# Editing a minibinder against a Limnobacter Hpt domain protein

The target, an Hpt domain-containing protein from Limnobacter: MTKTNESKIRLSGLIDMDDTLQRLGDDQQLFYQVLRWFAADLPNTLAGIETCLVSGDAQKTREAVHKLKGSAANAGATGLHAMVVEAEQLCKANELAKVKTRMVSVRQEINQIITLIEQLDD

The starting binder, 93 residues long: DEEDEEEEEEEDGDEEGTKKKRRKRFRRIKRALYHIYKTLPGHGDPKEREQFKRMIKRHLRRFARAAEDEEEAEEMEDEVEELIEELEELEED

The two are predicted to dock like this:
Amino acid sequence: MTKTNESKIRLSGLIDMDDTLQRLGDDQQLFYQVLRWFAADLPNTLAGIETCLVSGDAQKTREAVHKLKGSAANAGATGLHAMVVEAEQLCKANELAKVKTRMVSVRQEINQIITLIEQLDD
Amino acid sequence: DEEDEEEEEEEDGDEEGTKKKRRKRFRRIKRALYHIYKTLPGHGDPKEREQFKRMIKRHLRRFARAAEDEEEAEEMEDEVEELIEELEELEED
């Protein structure tokens, strides 16, 4: 069993790869570059959200979560996007303890996405 | 979903309907790339941002040059240049 083939199968459960590729004009090279950018950016975005949560600043936390929402939508990470939409609503409601709880699942999915994208051959 | 436009597109492949669909797809791709650039490049290094702009330009010019009408292709290439200018303005903010 090859790691790349298994990674593509698992990644397609996390990213709508056909839809995102189609939205980018079916350019596979561009699509994989977008995915690599997404994966490279996710650790900083996640750290930014977690820093804002520690500070207790709901407005800054919302802004950081909103950025992840946009990135997830652009990459076609539909499951992640749905979780982040929920987290943003909790930020708007000033429910930061609940945001912290939701971030457990968000972090898990981010880590899977990064790992799987890094295992892809271009 | 972002496809909230009217479902009643022009029928059957007349040349005007086909050109309209190509232009709509071109605009959708441009918008997607603009938003990706706006959201993701803010965390990338400048060298990767320049590489991404070059890939955008190359991709969209290839799309534009596939148009059957030379005037249409020229209009689309002008729009590619306008997009690049818009991306560069984002870098200033």
């Amino acid at each position: 069993m090859t790691k790349t083939n298994e990674s593509k199968i698992r990644l397609s459960g996390l990213i709508d790869m056909d839809d995102t590729l189609q939205r980018l004009g079916d350019d596979q090279q561009l699509f994989y570059q977008v995915l690599r950018w997404f994966a490279a950016d996710l650790p900083n975005t996640l750290a930014g959200i977690e820093t804002c949560l520690v500070s207790g600043d709901a407005q800054k936390t919302r802004e950081a979560v909103h950025k992840l929402k946009g990135s997830a939508a652009n990459a076609g990470a539909t499951g992640l996007h749905a979780m982040v939409v929920e987290a943003e609503q909790l930020c708007k409601a000033n429910e930061l303890a609940k945001v912290k709880t939701r971030m457990v699942s968000v972090r898990q999915e981010i880590n899977q996405i990064i790992t799987l994208i890094e295992q892809l051959d271009d | 979903d972002e496809e909230d436009e009217e479902e009643e597109e022009e029928e059957d492949g007349d040349e005007e309907g086909t050109k309209k669909k190509r232009r709509k797809r071109f605009r959708r791709i441009k918008r997607a790339l603009y938003h990706i650039y706006k959201t993701l490049p803010g965390h990338g290094d400048p060298k990767e941002r320049e590489q991404f702009k070059r890939m955008i330009k190359r991709h969209l010019r290839r799309f534009a040059r596939a148009a059957e009408d030379e005037e249409e292709a020229e209009e689309m290439e002008d729009e590619v240049e306008e997009l690049i200018e818009e991306l560069e303005e984002l870098e200033e903010d």

The target's site combines helical hydrophobic residues (Leu24, Leu30, Val34, Trp37), polar neighbours such as Gln29, Gln33 and Asn74, and an acidic loop (Gly25, Asp26, Asp27). The binder meets it with two helices and their connecting loop. All structures and outcomes here are computed predictions, and none comes from an experiment.

Each step edits the binder's parent sequence, the best design so far, and is compared with it.

## Step 1: Ile29→Leu/His35→Asp/Glu48→Asp

Computed binding stays about level, so the parent sequence stands. On the first helix, Leu29 keeps target Leu24 and trades Gly25 for Leu30, while Asp35 makes a backbone hydrogen bond with target Asn74. On the second, Asp48 loses a faint contact with target Trp37. These shifts may cancel.

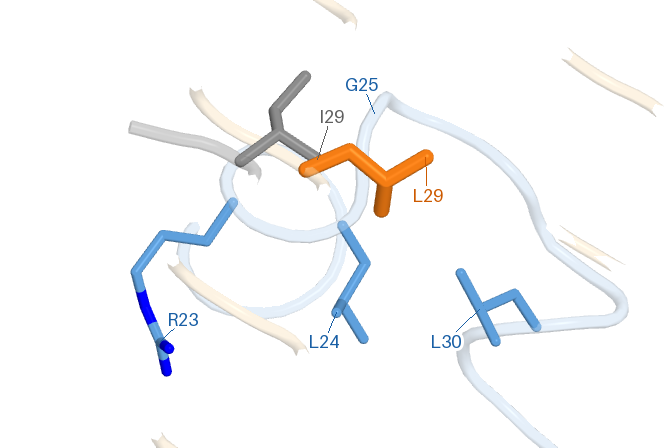
Ile29→Leu near target Arg23, Leu24, Gly25 and Leu30, with the old side chain gray, the new one orange and target residues blue. These views use one predicted model apiece and draw its polar contacts as dashes; the discussion ignores those that don't recur across predictions.

## Step 2: Leu33→Gln/Glu48→Lys/Arg49→Lys

This combination is expected to hurt and is dropped. Leu33, on the first helix, lay against target Leu24 and Leu30, and Arg49 against target Trp37. The variant has no reliable placement, but polar glutamine plausibly suits those leucines poorly.

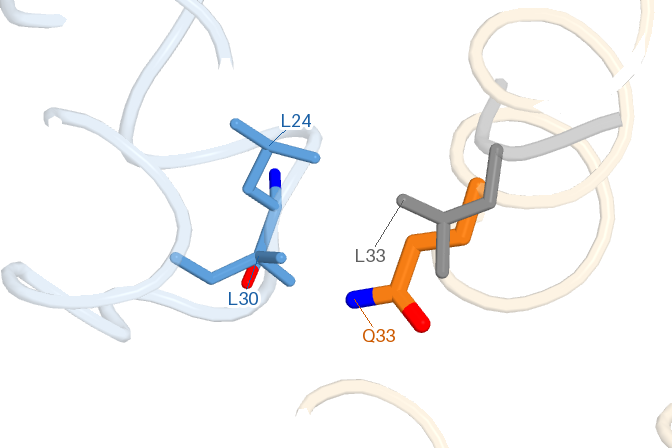
Leu33→Gln beside target Leu24 and Leu30.

## Step 3: Leu40→Ala/Glu48→Asp/Arg49→Leu

The variant comes out behind in the prediction and is discarded. Loop residue Leu40 and Arg49 both rested on target Trp37. Alanine could leave that broad ring less covered, though the modelled complex is too uncertain to tell.

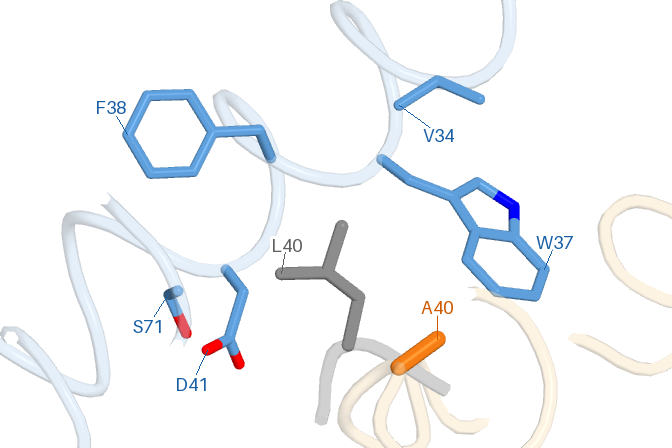
Leu40→Ala near target Val34, Trp37, Phe38, Asp41 and Ser71.

## Step 4: Arg22→Leu/His35→Asp

Predicted binding hardly moves, and neither edit is kept. Position 22, on the first helix, stays off the interface, and Asp35 only grazes target Asn74, as histidine did.

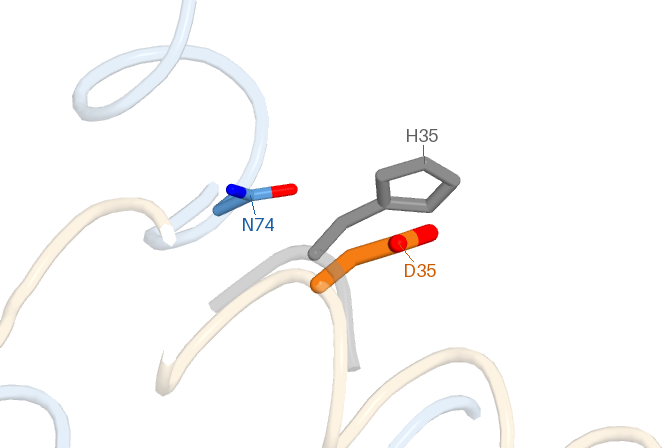
His35→Asp beside target Asn74.

## Step 5: Gly44→Phe/His59→Ala

The pair brings a large predicted gain and becomes the parent sequence. Gly44 in the loop had no stable contact, whereas Phe44 lies against target Trp37. On the second helix, Ala59 gives up histidine's hydrogen bonds to target Asp27 and the Leu24 backbone, retaining only contact with Asp27. Added aromatic packing, relief of crowding or both may be responsible.

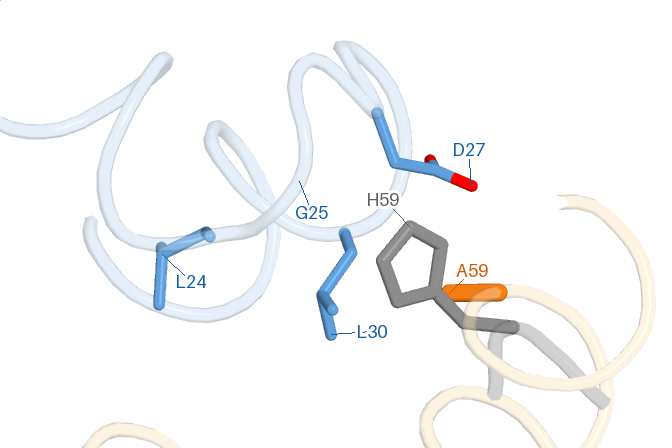
His59→Ala near target Leu24, Gly25, Asp27 and Leu30.

## Step 6: Glu48→Tyr/Phe52→His

Computed binding goes down sharply, and the edits are rejected. Phe52, on the second helix, spanned target Leu30, Val34 and Trp37. Smaller, more polar histidine probably fits this hydrophobic patch poorly, but no dependable pose emerges and Tyr48 may contribute.

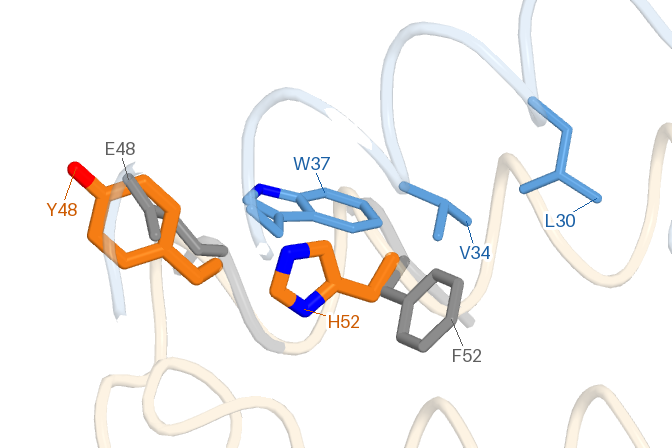
Phe52→His and Glu48→Tyr, overlaid on the earlier design's pose, near target Leu30, Val34 and Trp37.

## Step 7: Arg25→Leu/Leu33→Gln/Phe52→Tyr

A predicted loss leaves the parent sequence in place. Tyr52 preserves phenylalanine's contacts, but Gln33 only skims the target leucines. On the first helix, Leu25 replaces the salt bridge to target Asp26 with contact to Gln22. Binder Arg28 pairs with target Asp19 instead, while approaching the like-charged Arg23, apparently a poor exchange.

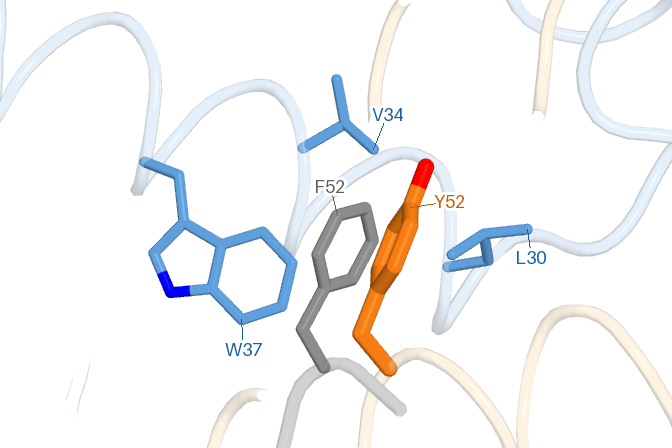
Phe52→Tyr against target Leu30, Val34 and Trp37.

## Step 8: Arg25→Tyr/Met55→Leu

These edits are predicted to weaken binding and are set aside. Uncharged Tyr25 forfeits the salt bridge to target Asp26. Leu55, on the second helix, still meets target Leu30 and Gln33 but misses Gln29. Either change could matter.

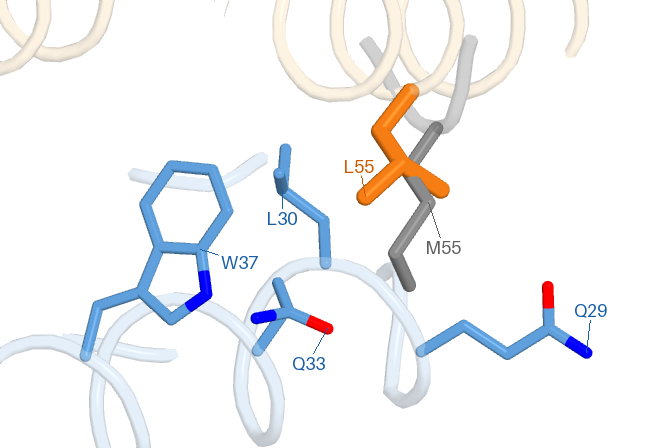
Met55→Leu near target Gln29, Leu30, Gln33 and Trp37.

## Step 9: Arg25→Asn/Met55→Tyr/Ala59→Arg

The design falls far behind in the prediction and is abandoned. Asn25 cannot form the salt bridge, and bulkier residues at 55 and 59 may crowd target Leu30 and Asp27. With no trustworthy pose, this remains conjecture.

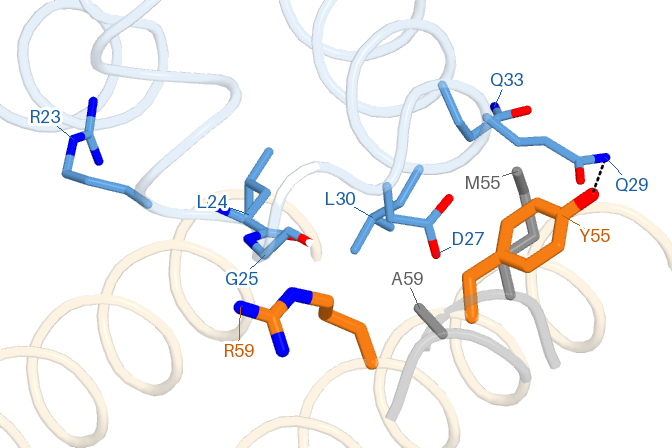
Met55→Tyr and Ala59→Arg near target Leu24, Asp27, Gln29, Leu30 and Gln33.

## Step 10: Phe52→Trp/Ala59→Gln

This pair is expected to hurt badly and is not retained. Both edits enlarge side chains already touching the target, at the hydrophobic patch and at Asp27. Overfilling is plausible, although the complex cannot be modelled reliably.

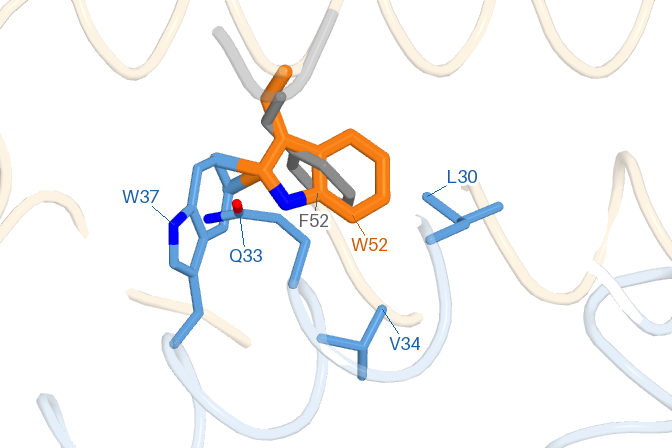
Phe52→Trp near target Leu30, Gln33, Val34 and Trp37.

## Step 11: Ile36→Leu/Phe44→Lys/Gln51→Asn

Computed binding goes down, so the parent sequence stays. Leu36, on the first helix, meets target Val34 and Asn74 as isoleucine did. Lys44 loses phenylalanine's contact with target Trp37, and Asn51, on the second helix, loses a faint one. Uncovering that ring is the likeliest cost.

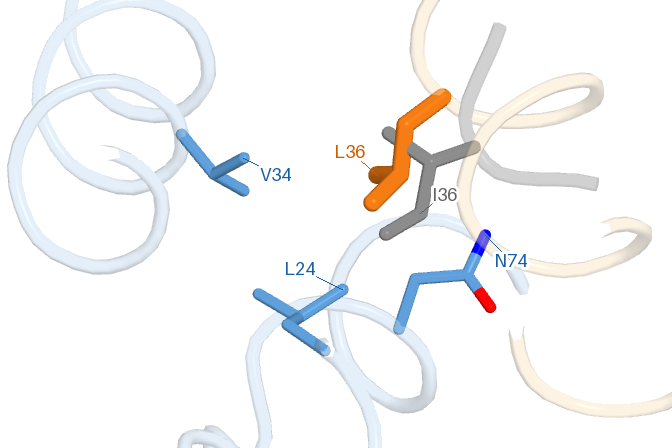
Ile36→Leu near target Leu24, Val34 and Asn74.

## Step 12: His35→Asp/Glu48→Asp/Gln51→Leu

Together these are predicted to strengthen binding, and all enter the parent sequence. Asp48 and Leu51 settle against target Trp37, which their predecessors only brushed, and binder Ile36 reaches target Leu24. Asp35 loses the hydrogen bond histidine made to target Asn74. Leucine suits an aromatic face, but its contribution is not isolated.

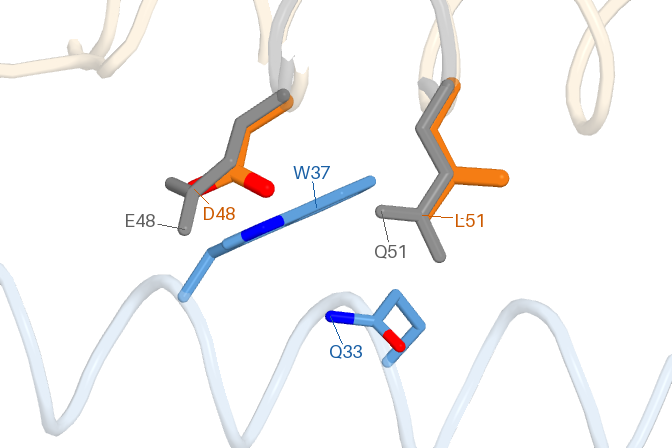
Gln51→Leu and Glu48→Asp beside target Gln33 and Trp37.

## Step 13: Asp35→Phe/Asp48→Lys/Arg62→Asn

The result is a predicted loss, and the edits are dropped. Phe35 leans on target Asn74 and Lys48 still meets target Trp37. However, Asn62 on the second helix loses arginine's salt bridge to target Asp27, and Ile36 leaves target Leu24. The missing charge pair may explain much of the decline.

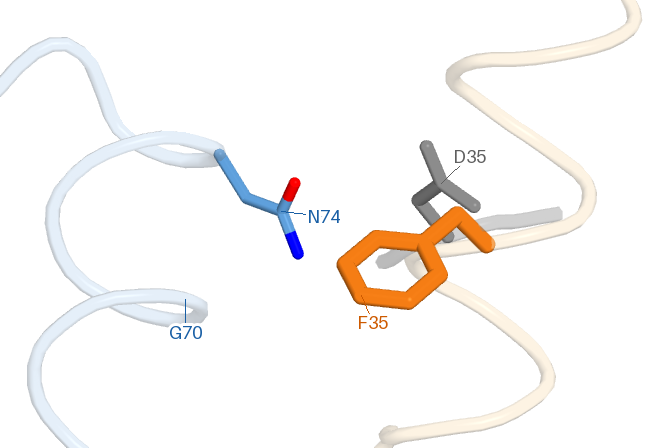
Asp35→Phe near target Gly70 and Asn74.

## Step 14: Ile29→Leu/Gly42→Glu/Ile56→Ser

This variant comes out ahead in the prediction and becomes the parent sequence. Leu29 keeps isoleucine's contacts with target Leu24 and Gly25, while loop position 42 and helical position 56 remain off the interface. Binder Asp48 gains a hydrogen bond to target Trp37, but Leu33 and Ile36 lose some contact with the target leucines. The contacts do not clearly explain the gain.

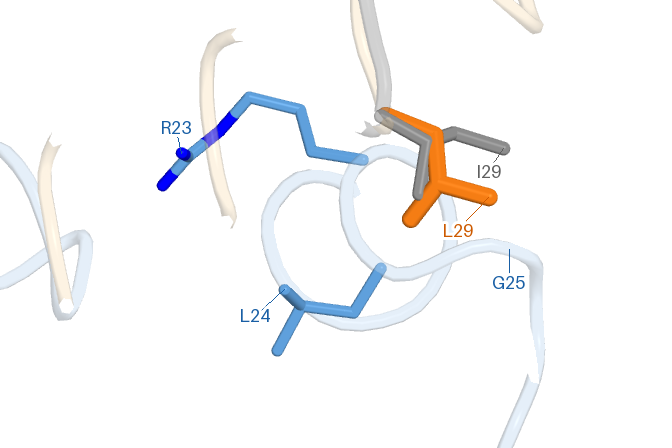
Ile29→Leu near target Arg23, Leu24 and Gly25.

## Step 15: Ile36→Val/Met55→Val/Ala59→Gly

Computed binding drops steeply, and the edits are rejected. Val36 loses target Asn74, Val55 loses target Gln29 and Gln33, and Gly59 scarcely reaches target Asp27. Asp48's hydrogen bond also disappears. Three smaller residues probably underfill the interface, and glycine may loosen the helix.

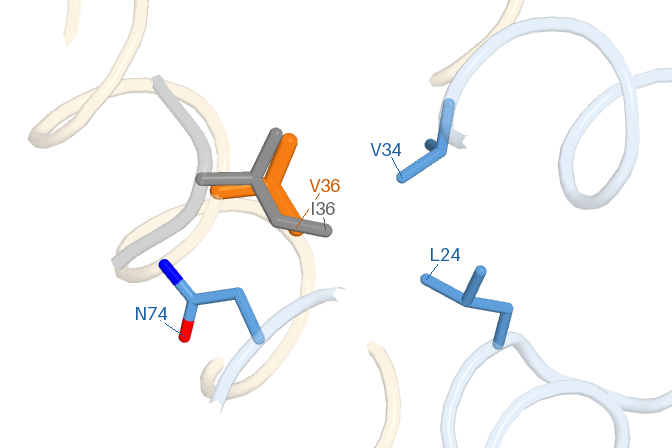
Ile36→Val near target Leu24, Val34 and Asn74.

## Step 16: Asp14→Gly/His43→Asn/Met55→Leu

The prediction is essentially unchanged, as is the parent sequence. Position 14 stays clear of the target, and loop residue Asn43 loses histidine's hydrogen bond to target Asn44. Leu55 keeps methionine's contacts with target Gln29, Leu30 and Gln33. This tolerance suggests that Arg25→Tyr was the costlier edit in step 8.

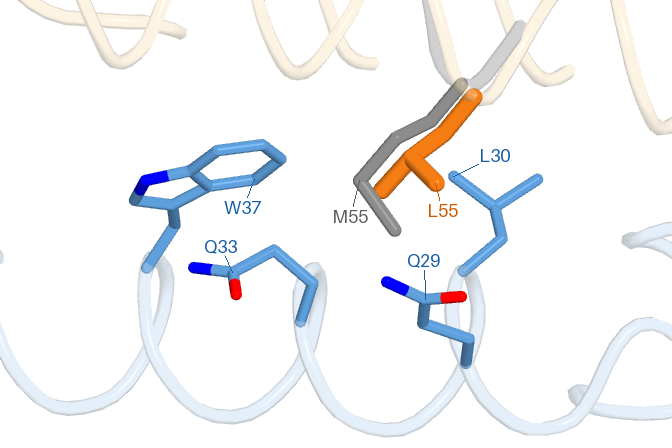
Met55→Leu beside target Gln29, Leu30, Gln33 and Trp37.

## Step 17: Leu33→Met/Leu40→Tyr/Ala59→Val

These edits are expected to hurt and are discarded. Met33 only grazes target Leu30, while Tyr40 and Val59 keep their predecessors' contacts with target Trp37 and Asp27. Binder Leu51 loses Trp37, perhaps because the added bulk shifts the fit.

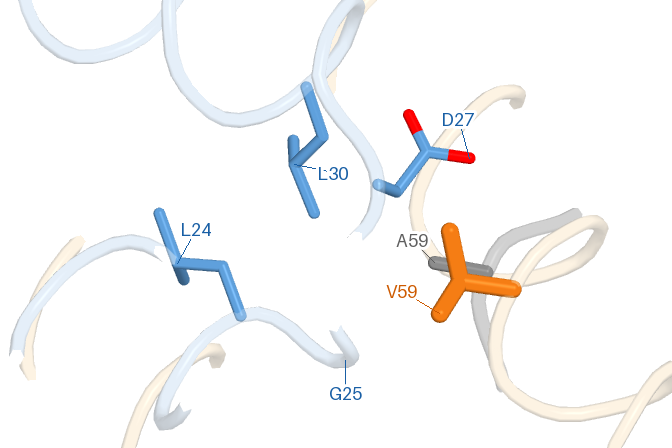
Ala59→Val near target Leu24, Gly25, Asp27 and Leu30.

## What this target wants from a binder

The best design carries the edits of steps 5, 12 and 14, has a confidently modelled interface and comes out far ahead of the start in the prediction.

Its sequence is: DEEDEEEEEEEDGDEEGTKKKRRKRFRRLKRALYDIYKTLPEHFDPKDRELFKRMSKRALRRFARAAEDEEEAEEMEDEVEELIEELEELEED

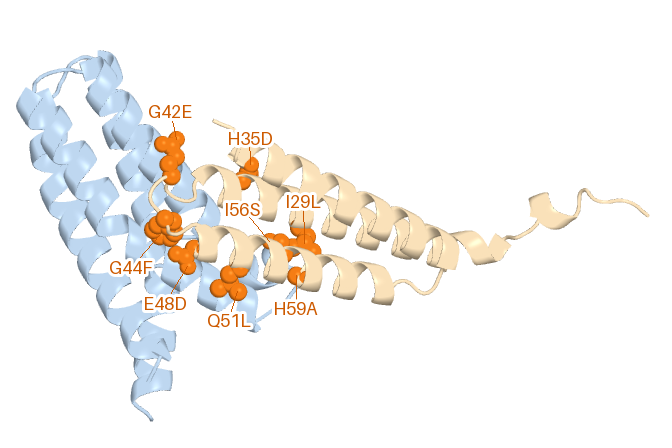
The final complex, with the target pale blue, the binder pale orange and side chains that differ from the start as orange spheres.

The predictions favor surrounding target Trp37 with hydrophobic binder side chains, namely Leu40, Phe44, Leu51 and Phe52, with Asp48 adding a hydrogen bond. Nearby, they favor medium-sized aliphatic residues: Leu29 against target Leu24, Ile36 against target Val34 and Asn74, and methionine or leucine at 55 against target Leu30 and its neighbouring glutamines.

At the target's acidic loop, they favor positive charge, with binder Arg25 pairing with Asp26 and Arg62 with Asp27. Alanine is the preferred residue at binder position 59, where both larger replacements and glycine appear in designs with weaker predicted binding.

The predictions argue against removing those arginines, replacing Phe52, putting glutamine at 33, stripping cover from target Trp37 or shrinking several interface residues at once. Because every step combines edits, these preferences are inferences from the overall pattern.